Q: The target is a phospholipid/glycerol acyltransferase domain-containing protein from Burkholderiales: MQHVYAYPPTMLLKYLRLIHAFGHAFWILWIKFPKLSKERKLQAIKDWSQKTLNIIGIQVVHEAIPPPTENINIPRLLVANHVSWVDALIIQTIQPSIFIAKSEVRSWPIVGSIAKACGVVFVDRGSPSSARRMVDDVSSALHHGYCVAGFPEGTSSEGHVVSLFHANLFEAAINHNIQVQPLAIRYTNPQTGALCLKAAFIGDIGFVQSLHQVMASSGIHAKVHVGTTLSPEGHSRRTLAHLSHKSVSSQLELLSA

The starting minibinder is: RRRRRRDDERIRLLLELLRVAAMFFAVAARAFYTGDDEAREMAEKLFERFEELFYRFLEEFER

Structure prediction before any mutation:
Amino acid sequence: MQHVYAYPPTMLLKYLRLIHAFGHAFWILWIKFPKLSKERKLQAIKDWSQKTLNIIGIQVVHEAIPPPTENINIPRLLVANHVSWVDALIIQTIQPSIFIAKSEVRSWPIVGSIAKACGVVFVDRGSPSSARRMVDDVSSALHHGYCVAGFPEGTSSEGHVVSLFHANLFEAAINHNIQVQPLAIRYTNPQTGALCLKAAFIGDIGFVQSLHQVMASSGIHAKVHVGTTLSPEGHSRRTLAHLSHKSVSSQLELLSA
Amino acid sequence: RRRRRRDDERIRLLLELLRVAAMFFAVAARAFYTGDDEAREMAEKLFERFEELFYRFLEEFER
């Protein structure tokens, strides 16, 4: 079995399914969310994220023996290396979380509306008051029983190595004794197992161009490793960031083998 | 001639699907940002029509 959708009609069907998924997202977020319980909201986000990954041709592959189920119901700060906008969808299929994003995303048509409705925490880079507000908003989300997810590298990369982690995000974990759960994500070609750059959201590529590139591929594996949680107890935000970075880097090396 | 009628039907369904999707987006946004209950009811009806058209198009596409 080769390419089921190798020609233009296949791409048309993919785009139509994506339009349907976006319509479904706005129906959930704008019409149903006000009446859903927290658990139903999180499940809807997870289901929608999985549907979207299927449509765009990304298969999530877990490379570790599933971690123990302890703490899966406890609010955590999830941190991962950052390669693509797809990273957020992947994490949402693992543990639906409130994401931290650059404030510019708030003004994006469609995407900004979805992010706002999902409770995304927006941050301005280089603003001390924005950083303090971000910590407060993250703390509030954790207090209300949500997991929070972020990409402490601050920008995306090709996924070969993990850049240094900014410490600001970890302050919320310190202040509220919240476990940090490191994750690693690596995109690979299903046929060869080699690093796949088609999902990488780097340089001058726009979102629409990146989306088309991903959908036009013959499929991409997103290999994921979910690390053991790290306790903030006894650590500064800088030390916790270092330990988290070390964990994600080690996990990425395992995904590369 | 029959092939041309099938292609015309597929195009007609696609155009209607896109039209209803656009209407749904506009009305659902109004319902959300203004709290208008009438807009909310209309958005739900448009979403049902959107779902119906989407699946009808999939069936027609696969024939």
């Amino acid at each position: 079995m080769q390419h089921v959708y190798a020609y233009p009609p296949t791409m048309l069907l993919k785009y139509l399914r994506l339009i349907h998924a976006f319509g479904h997202a706005f129906w959930i977020l704008w019409i149903k969310f006000p009446k859903l319980s927290k658990e139903r909201k999180l499940q809807a986000i997870k289901d929608w994220s999985q549907k979207t990954l299927n449509i765009i041709g990304i298969q999530v592959v877990h490379e570790a023996i599933p971690p123990p189920t302890e703490n899966i119901n406890i609010p955590r700060l999830l941190v991962a290396n950052h390669v693509s906008w797809v990273d957020a969808l992947i994490i949402q299929t693992i543990q639906p979380s409130i994401f931290i994003a650059k404030s510019e995303v708030r003004s994006w048509p469609i995407v900004g509306s979805i992010a706002k409705a999902c409770g995304v925490v927006f941050v301005d880079r280089g603003s001390p008051s924005s950083a303090r507000r971000m910590v407060d908003d993250v703390s509030s989300a954790l207090h209300h029983g949500y997991c929070v997810a972020g990409f402490p590298e601050g920008t995306s990369s090709e996924g070969h190595v993990v850049s240094l982690f900014h410490a600001n995000l970890f302050e919320a974990a310190i202040n509220h004794n919240i476990q940090v759960q490191p994750l690693a994500i690596r995109y690979t070609n299903p046929q060869t197992g080699a690093l796949c750059l088609k999902a990488a959201f780097i340089g001058d590529i726009g979102f629409v161009q990146s989306l088309h590139q991903v959908m036009a591929s013959s499929g991409i594996h997103a290999k994921v490793h979910v690390g053991t949680t790290l306790s903030p107890e006894g650590h500064s935000r800088r030390t916790l960031a270092h330990l988290s970075h070390k964990s994600v880097s080690s996990q990425l090396e395992l995904l590369s083998a | 001639r029959r092939r041309r009628r099938r292609d015309d039907e597929r195009i007609r369904l696609l155009l209607e699907l896109l039209r209803v999707a656009a209407m749904f987006f506009a009305v659902a946004a109004r319902a959300f940002y203004t709290g208008d209950d009438e807009a909310r009811e209309m958005a739900e009806k448009l979403f049902e029509r959107f779902e119906e058209l989407f699946y009808r198009f999939l069936e027609e596409f696969e024939r």

How does it sit?

A: Its two helices lie against a largely hydrophobic target helix. Binder helix 1 uses F24, F25, A28, A29 and F32 to cover target G23, F26, W27, W30 and I31. Helix 2 runs from target I31 past H20 and R17 to P9. All structures and binding effects here are computed predictions, not measurements. Each candidate builds on the best design so far, and only improvements carry forward.

Q: What does R40->L + F47->Q do?

A: It is predicted to weaken binding greatly, leaving no reliable pose. On helix 2, R40 lay against target I31, and F47 against target H24 and W27. Losing aromatic packing may hurt, but either swap could be responsible.

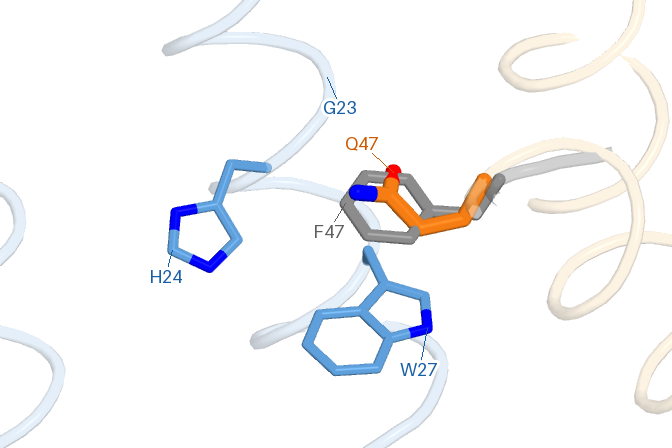
F47->Q overlaid on the earlier pose near target G23, H24 and W27, with the old side chain gray, the new orange and the target blue. The close-ups each come from a single predicted structure, whose polar contacts are dashed; the description keeps to bonds found in a majority of the models.

Q: And R40->F alone?

A: This is also predicted to impair binding severely. The binder has no dependable placement, so contacts cannot show why a ring fails to replace arginine beside target I31.

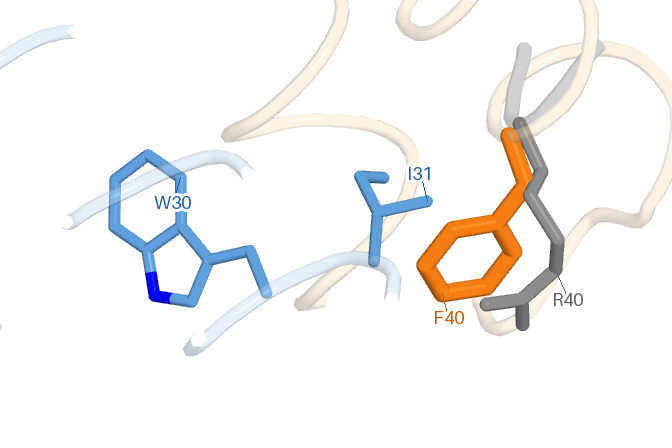
R40->F overlaid on the earlier pose near target W30 and I31.

Q: What about F32->H + F50->W?

A: The pair is predicted to improve binding and is kept. H32 preserves helix 1's contact with target W30. On helix 2, the larger W50 adds target I19 to H20 and G23, perhaps outweighing the loss of binder E51's hydrogen bond to target H20.

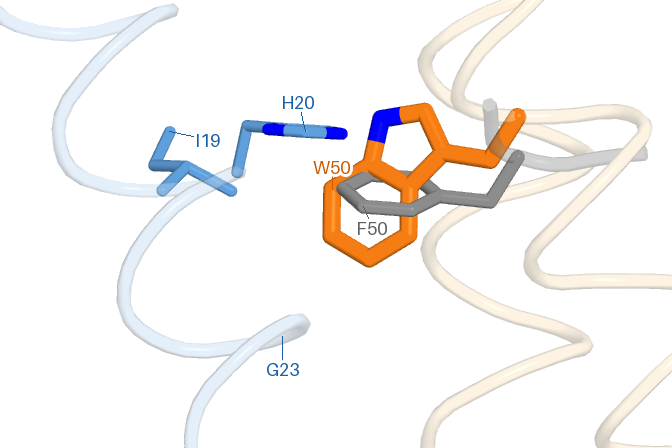
F50->W with target I19, H20 and G23.

Q: How does F24->R + F47->Y fare?

A: It is predicted to weaken binding sharply, and the pose becomes uncertain. Both phenylalanines met target G23 and W27, where burying a charge or a hydroxyl could be costly.

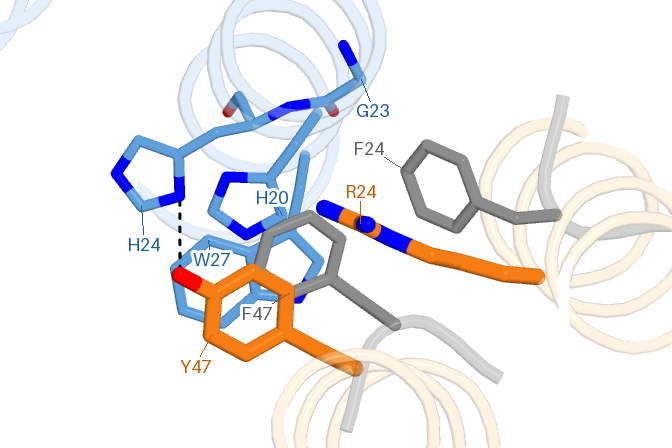
F24->R + F47->Y with target H20, G23, H24 and W27.

Q: And L18->F + A31->E + F54->W + F61->V?

A: Together they are predicted to impair binding greatly. On helix 1, L18 and A31 only grazed the target, while helix 2's F54 covered target L16, R17 and H20, and F61 met target P9 and L13. Without a trustworthy pose, the cause stays open.

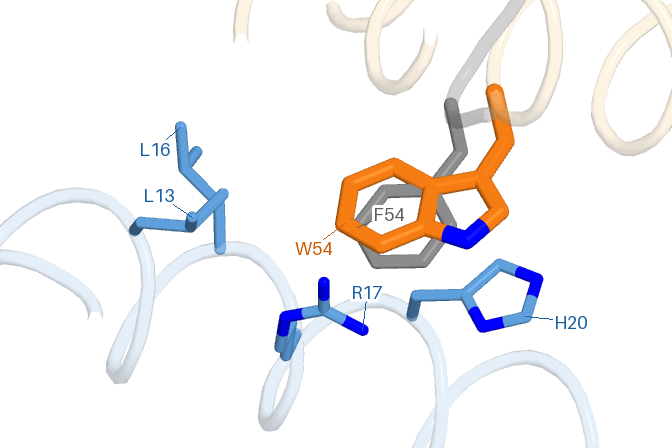
F54->W with target L13, L16, R17 and H20.

Q: What happens with A28->I?

A: This swap is predicted to strengthen binding and carries forward. The helix 1 alanine hardly reached target W30, whereas isoleucine nestles among target F26, W27, W30 and I31. Its branched side chain probably fills a hydrophobic gap.

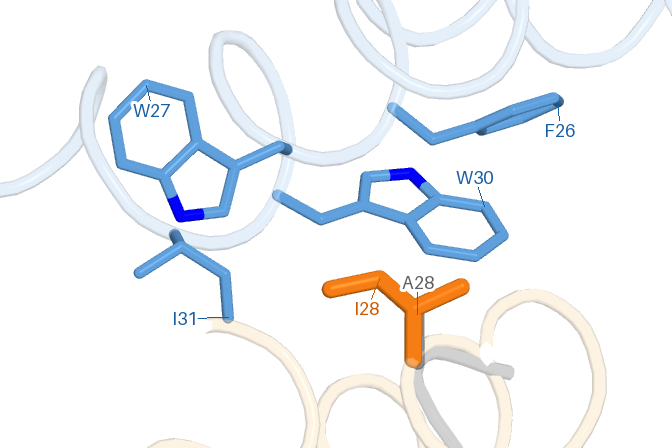
A28->I with target F26, W27, W30 and I31.

Q: And E44->D + L58->M, on helix 2?

A: The candidate is predicted to improve binding, becoming the best design so far. The shorter D44 hydrogen-bonds to target W27, which glutamate simply rested against. Flexible M58 adds target L16 to L13 and R17, and binder E62 gains a salt bridge to target R17. Neither swap can be credited alone.

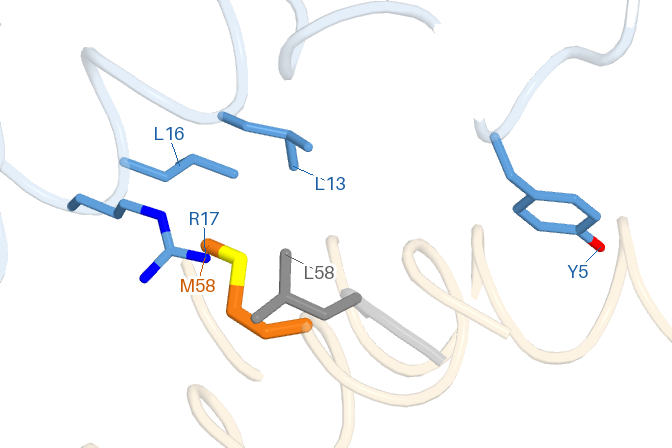
L58->M with target Y5, L13, L16 and R17.

Q: What of H32->K + R49->E + W50->F + F61->V?

A: That set is predicted to weaken binding. K32 and V61 still reach target W30 and L13 respectively, and position 49 makes no lasting contact. The smaller F50 loses target I19, a plausible contributor.

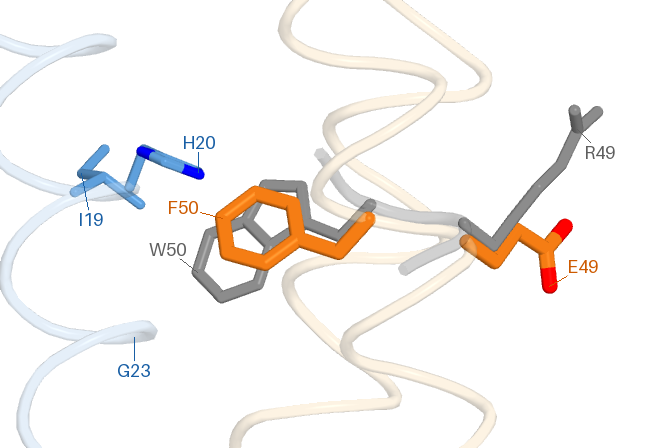
W50->F + R49->E with target I19, H20 and G23.

Q: How about L14->M + E51->D + M58->R + E62->D?

A: It is predicted to impair binding. D51 hydrogen-bonds to target H20, but M14 loosens contact with target L16. R58 puts a positive charge beside target R17 while D62 loses the salt bridge there, suggesting an electrostatic penalty.

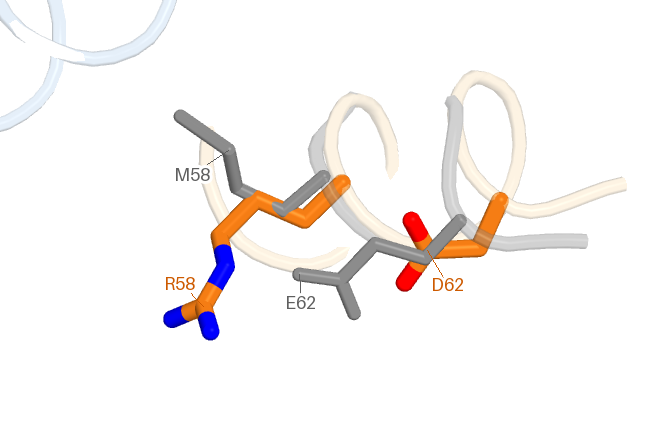
M58->R + E62->D, with the old binder overlaid on the new pose.

Q: What does A29->F do?

A: It is predicted to leave binding about the same and is not kept. Alanine skimmed target W30, while the ring rests on both that residue and target F26. Losing binder E62's salt bridge may offset the gain.

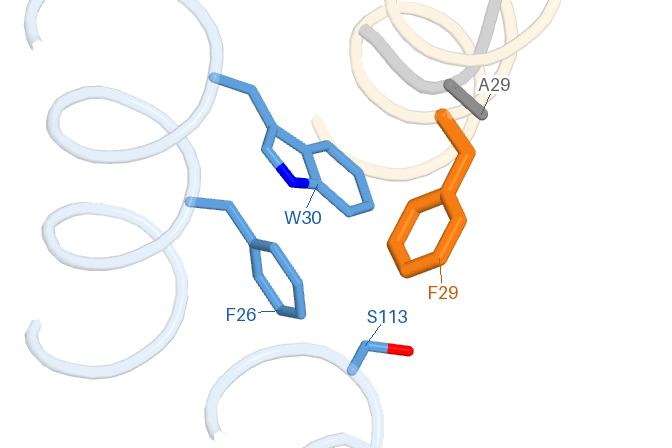
A29->F with target F26, W30 and S113.

Q: And I28->N + F61->V?

A: This pair is predicted to weaken binding greatly, with no settled pose. Polar asparagine probably suits the greasy patch around target W30 poorly, though shrinking F61 beside target L13 may contribute.

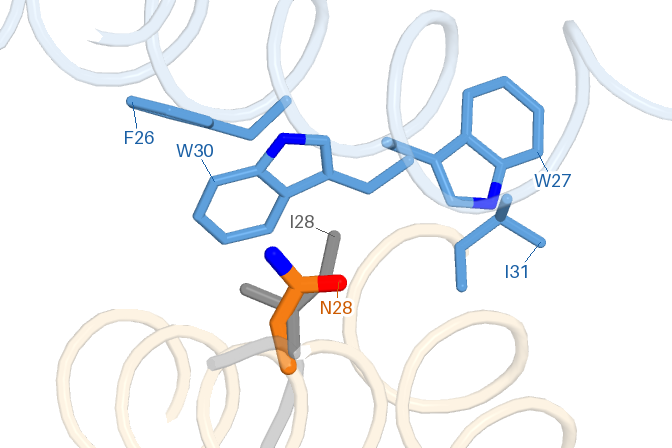
I28->N overlaid on the earlier pose near target F26, W27, W30 and I31.

Q: What about L14->H + L18->I + A29->G + F54->W?

A: These are predicted to impair binding. Binder positions 14 and 18 lose touch with target L16, as does M58, while W54 keeps the old ring's partners. G29 still grazes target W30, but glycine may destabilize helix 1.

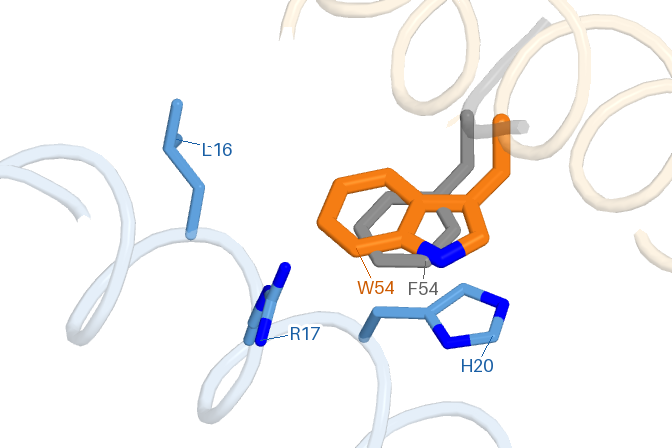
F54->W with target L16, R17 and H20.

Q: And E51->R?

A: That swap is predicted to weaken binding severely. Either side chain only brushes target H20, and binder M58 loses target L16, so contacts hardly explain so large an effect. The charge reversal may be unfavorable near target H20 and R17.

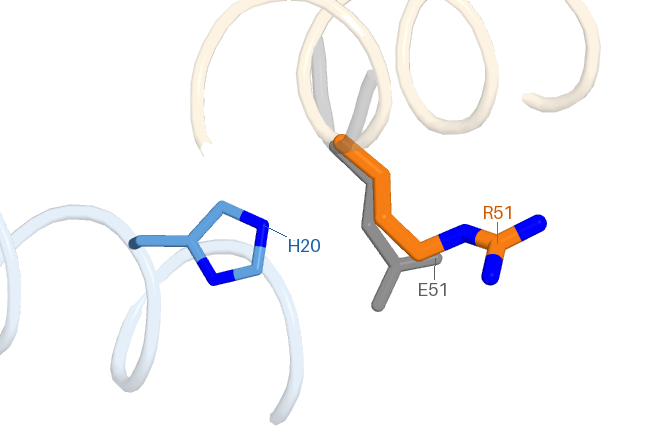
E51->R with target H20.

Q: How does L14->D + H32->V fare?

A: It is predicted to impair binding. Charged D14 gives up leucine's hydrophobic contact with target L16. V32 still meets target W30, but the binder shifts, and its I28 loses target F26 and W27.

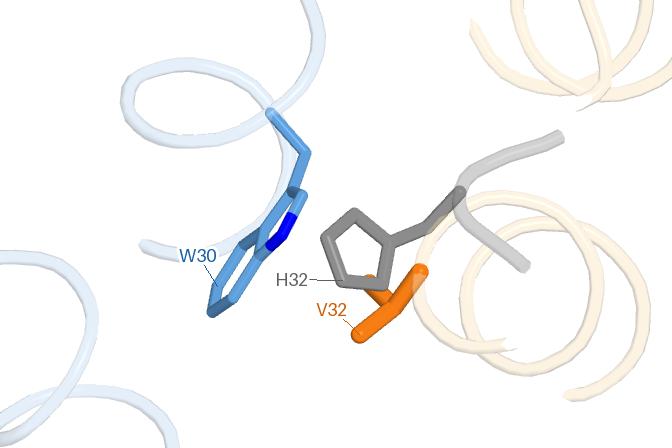
H32->V with target W30.

Q: What of F47->L + F54->Y?

A: The pair is predicted to weaken binding drastically, and no reliable placement emerges. Leucine may not match F47's broad coverage of target G23, H24 and W27. Tyrosine adds a hydroxyl where F54 met target L16, R17 and H20, so either could matter.

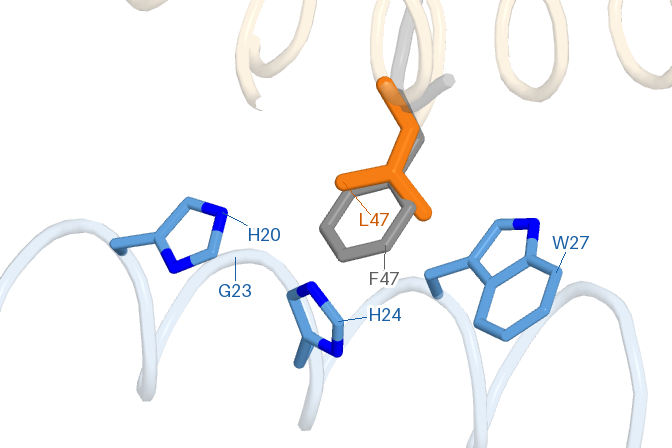
F47->L with target H20, G23, H24 and W27.

Q: And D7->Q + F25->Y + A29->F + E51->D?

A: This combination is predicted to strengthen binding, and all its swaps are kept. Y25 retains packing against target G23 and F26 and adds hydrogen bonds to the target backbone at I19 and G23. F29 covers target F26 and W30, D51 hydrogen-bonds to target H20, and Q7 makes no lasting contact. Since A29->F alone changed little, the new hydrogen bonds may be what helps.

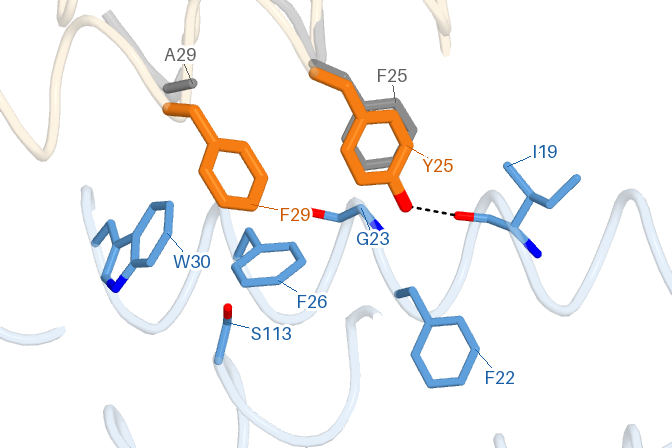
F25->Y + A29->F with target I19, G23, F26 and W30.

Q: What does R40->F + K45->R do?

A: Binding is predicted to stay about level, so neither is kept. F40 trades target I31 for W30, and position 45 stays off the interface. R40->F was very damaging earlier, so its effect apparently depends on the surrounding sequence.

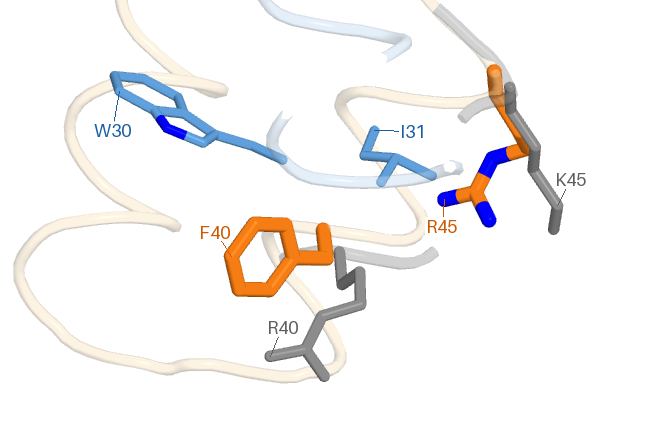
R40->F + K45->R with target W30 and I31.

Q: And R10->I?

A: It is predicted to leave binding essentially unchanged and is dropped. Neither side chain at this helix 1 position holds a steady contact with the target.

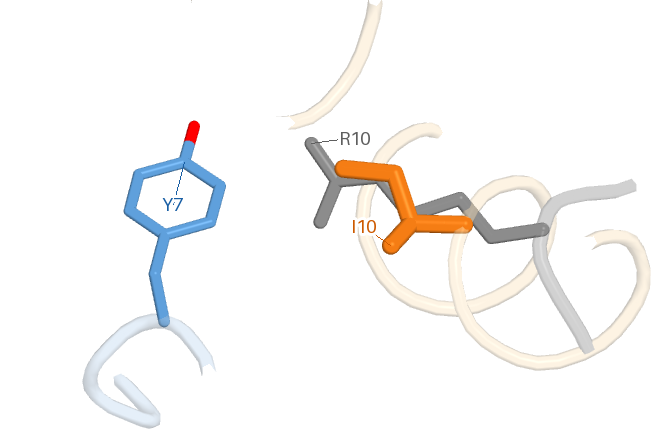
R10->I with target Y7.

Q: Which design is best overall?

A: The one carrying D7->Q + F25->Y + A28->I + A29->F + F32->H + E44->D + F50->W + E51->D + L58->M: RRRRRRQDERIRLLLELLRVAAMFYAVIFRAHYTGDDEAREMADKLFERWDELFYRFMEEFER

It is predicted to bind far more strongly than the start, with a confidently modelled interface.

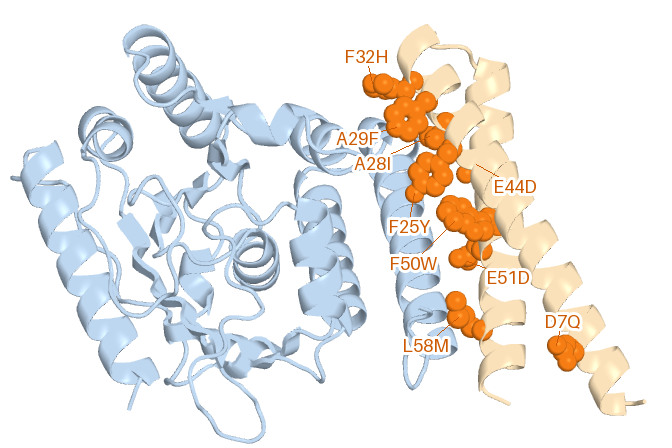
The final complex, with the target pale blue, the binder pale orange and changed side chains as orange spheres.

Q: What does this target want from a binder?

A: The predictions favor broad hydrophobic coverage of its helix. The clearest single gain is a branched hydrophobic residue at binder position 28, against target W30 and I31. Aromatic binder residues F24, F47, W50 and F54 cover the target from R17 to W27, while binder F57, M58 and F61 cover target L13 and L16.

They also favor well-placed polar groups, though these arrived in combinations: binder Y25 bonding to the target backbone, D44 pairing with target W27 and K32, and D51 with target H20.

They disfavor arginine at binder position 51. Less certainly, because other swaps came along, they argue against positive charge at 24 or 58, polar residues at 14 or 28, and replacing F47 or F54.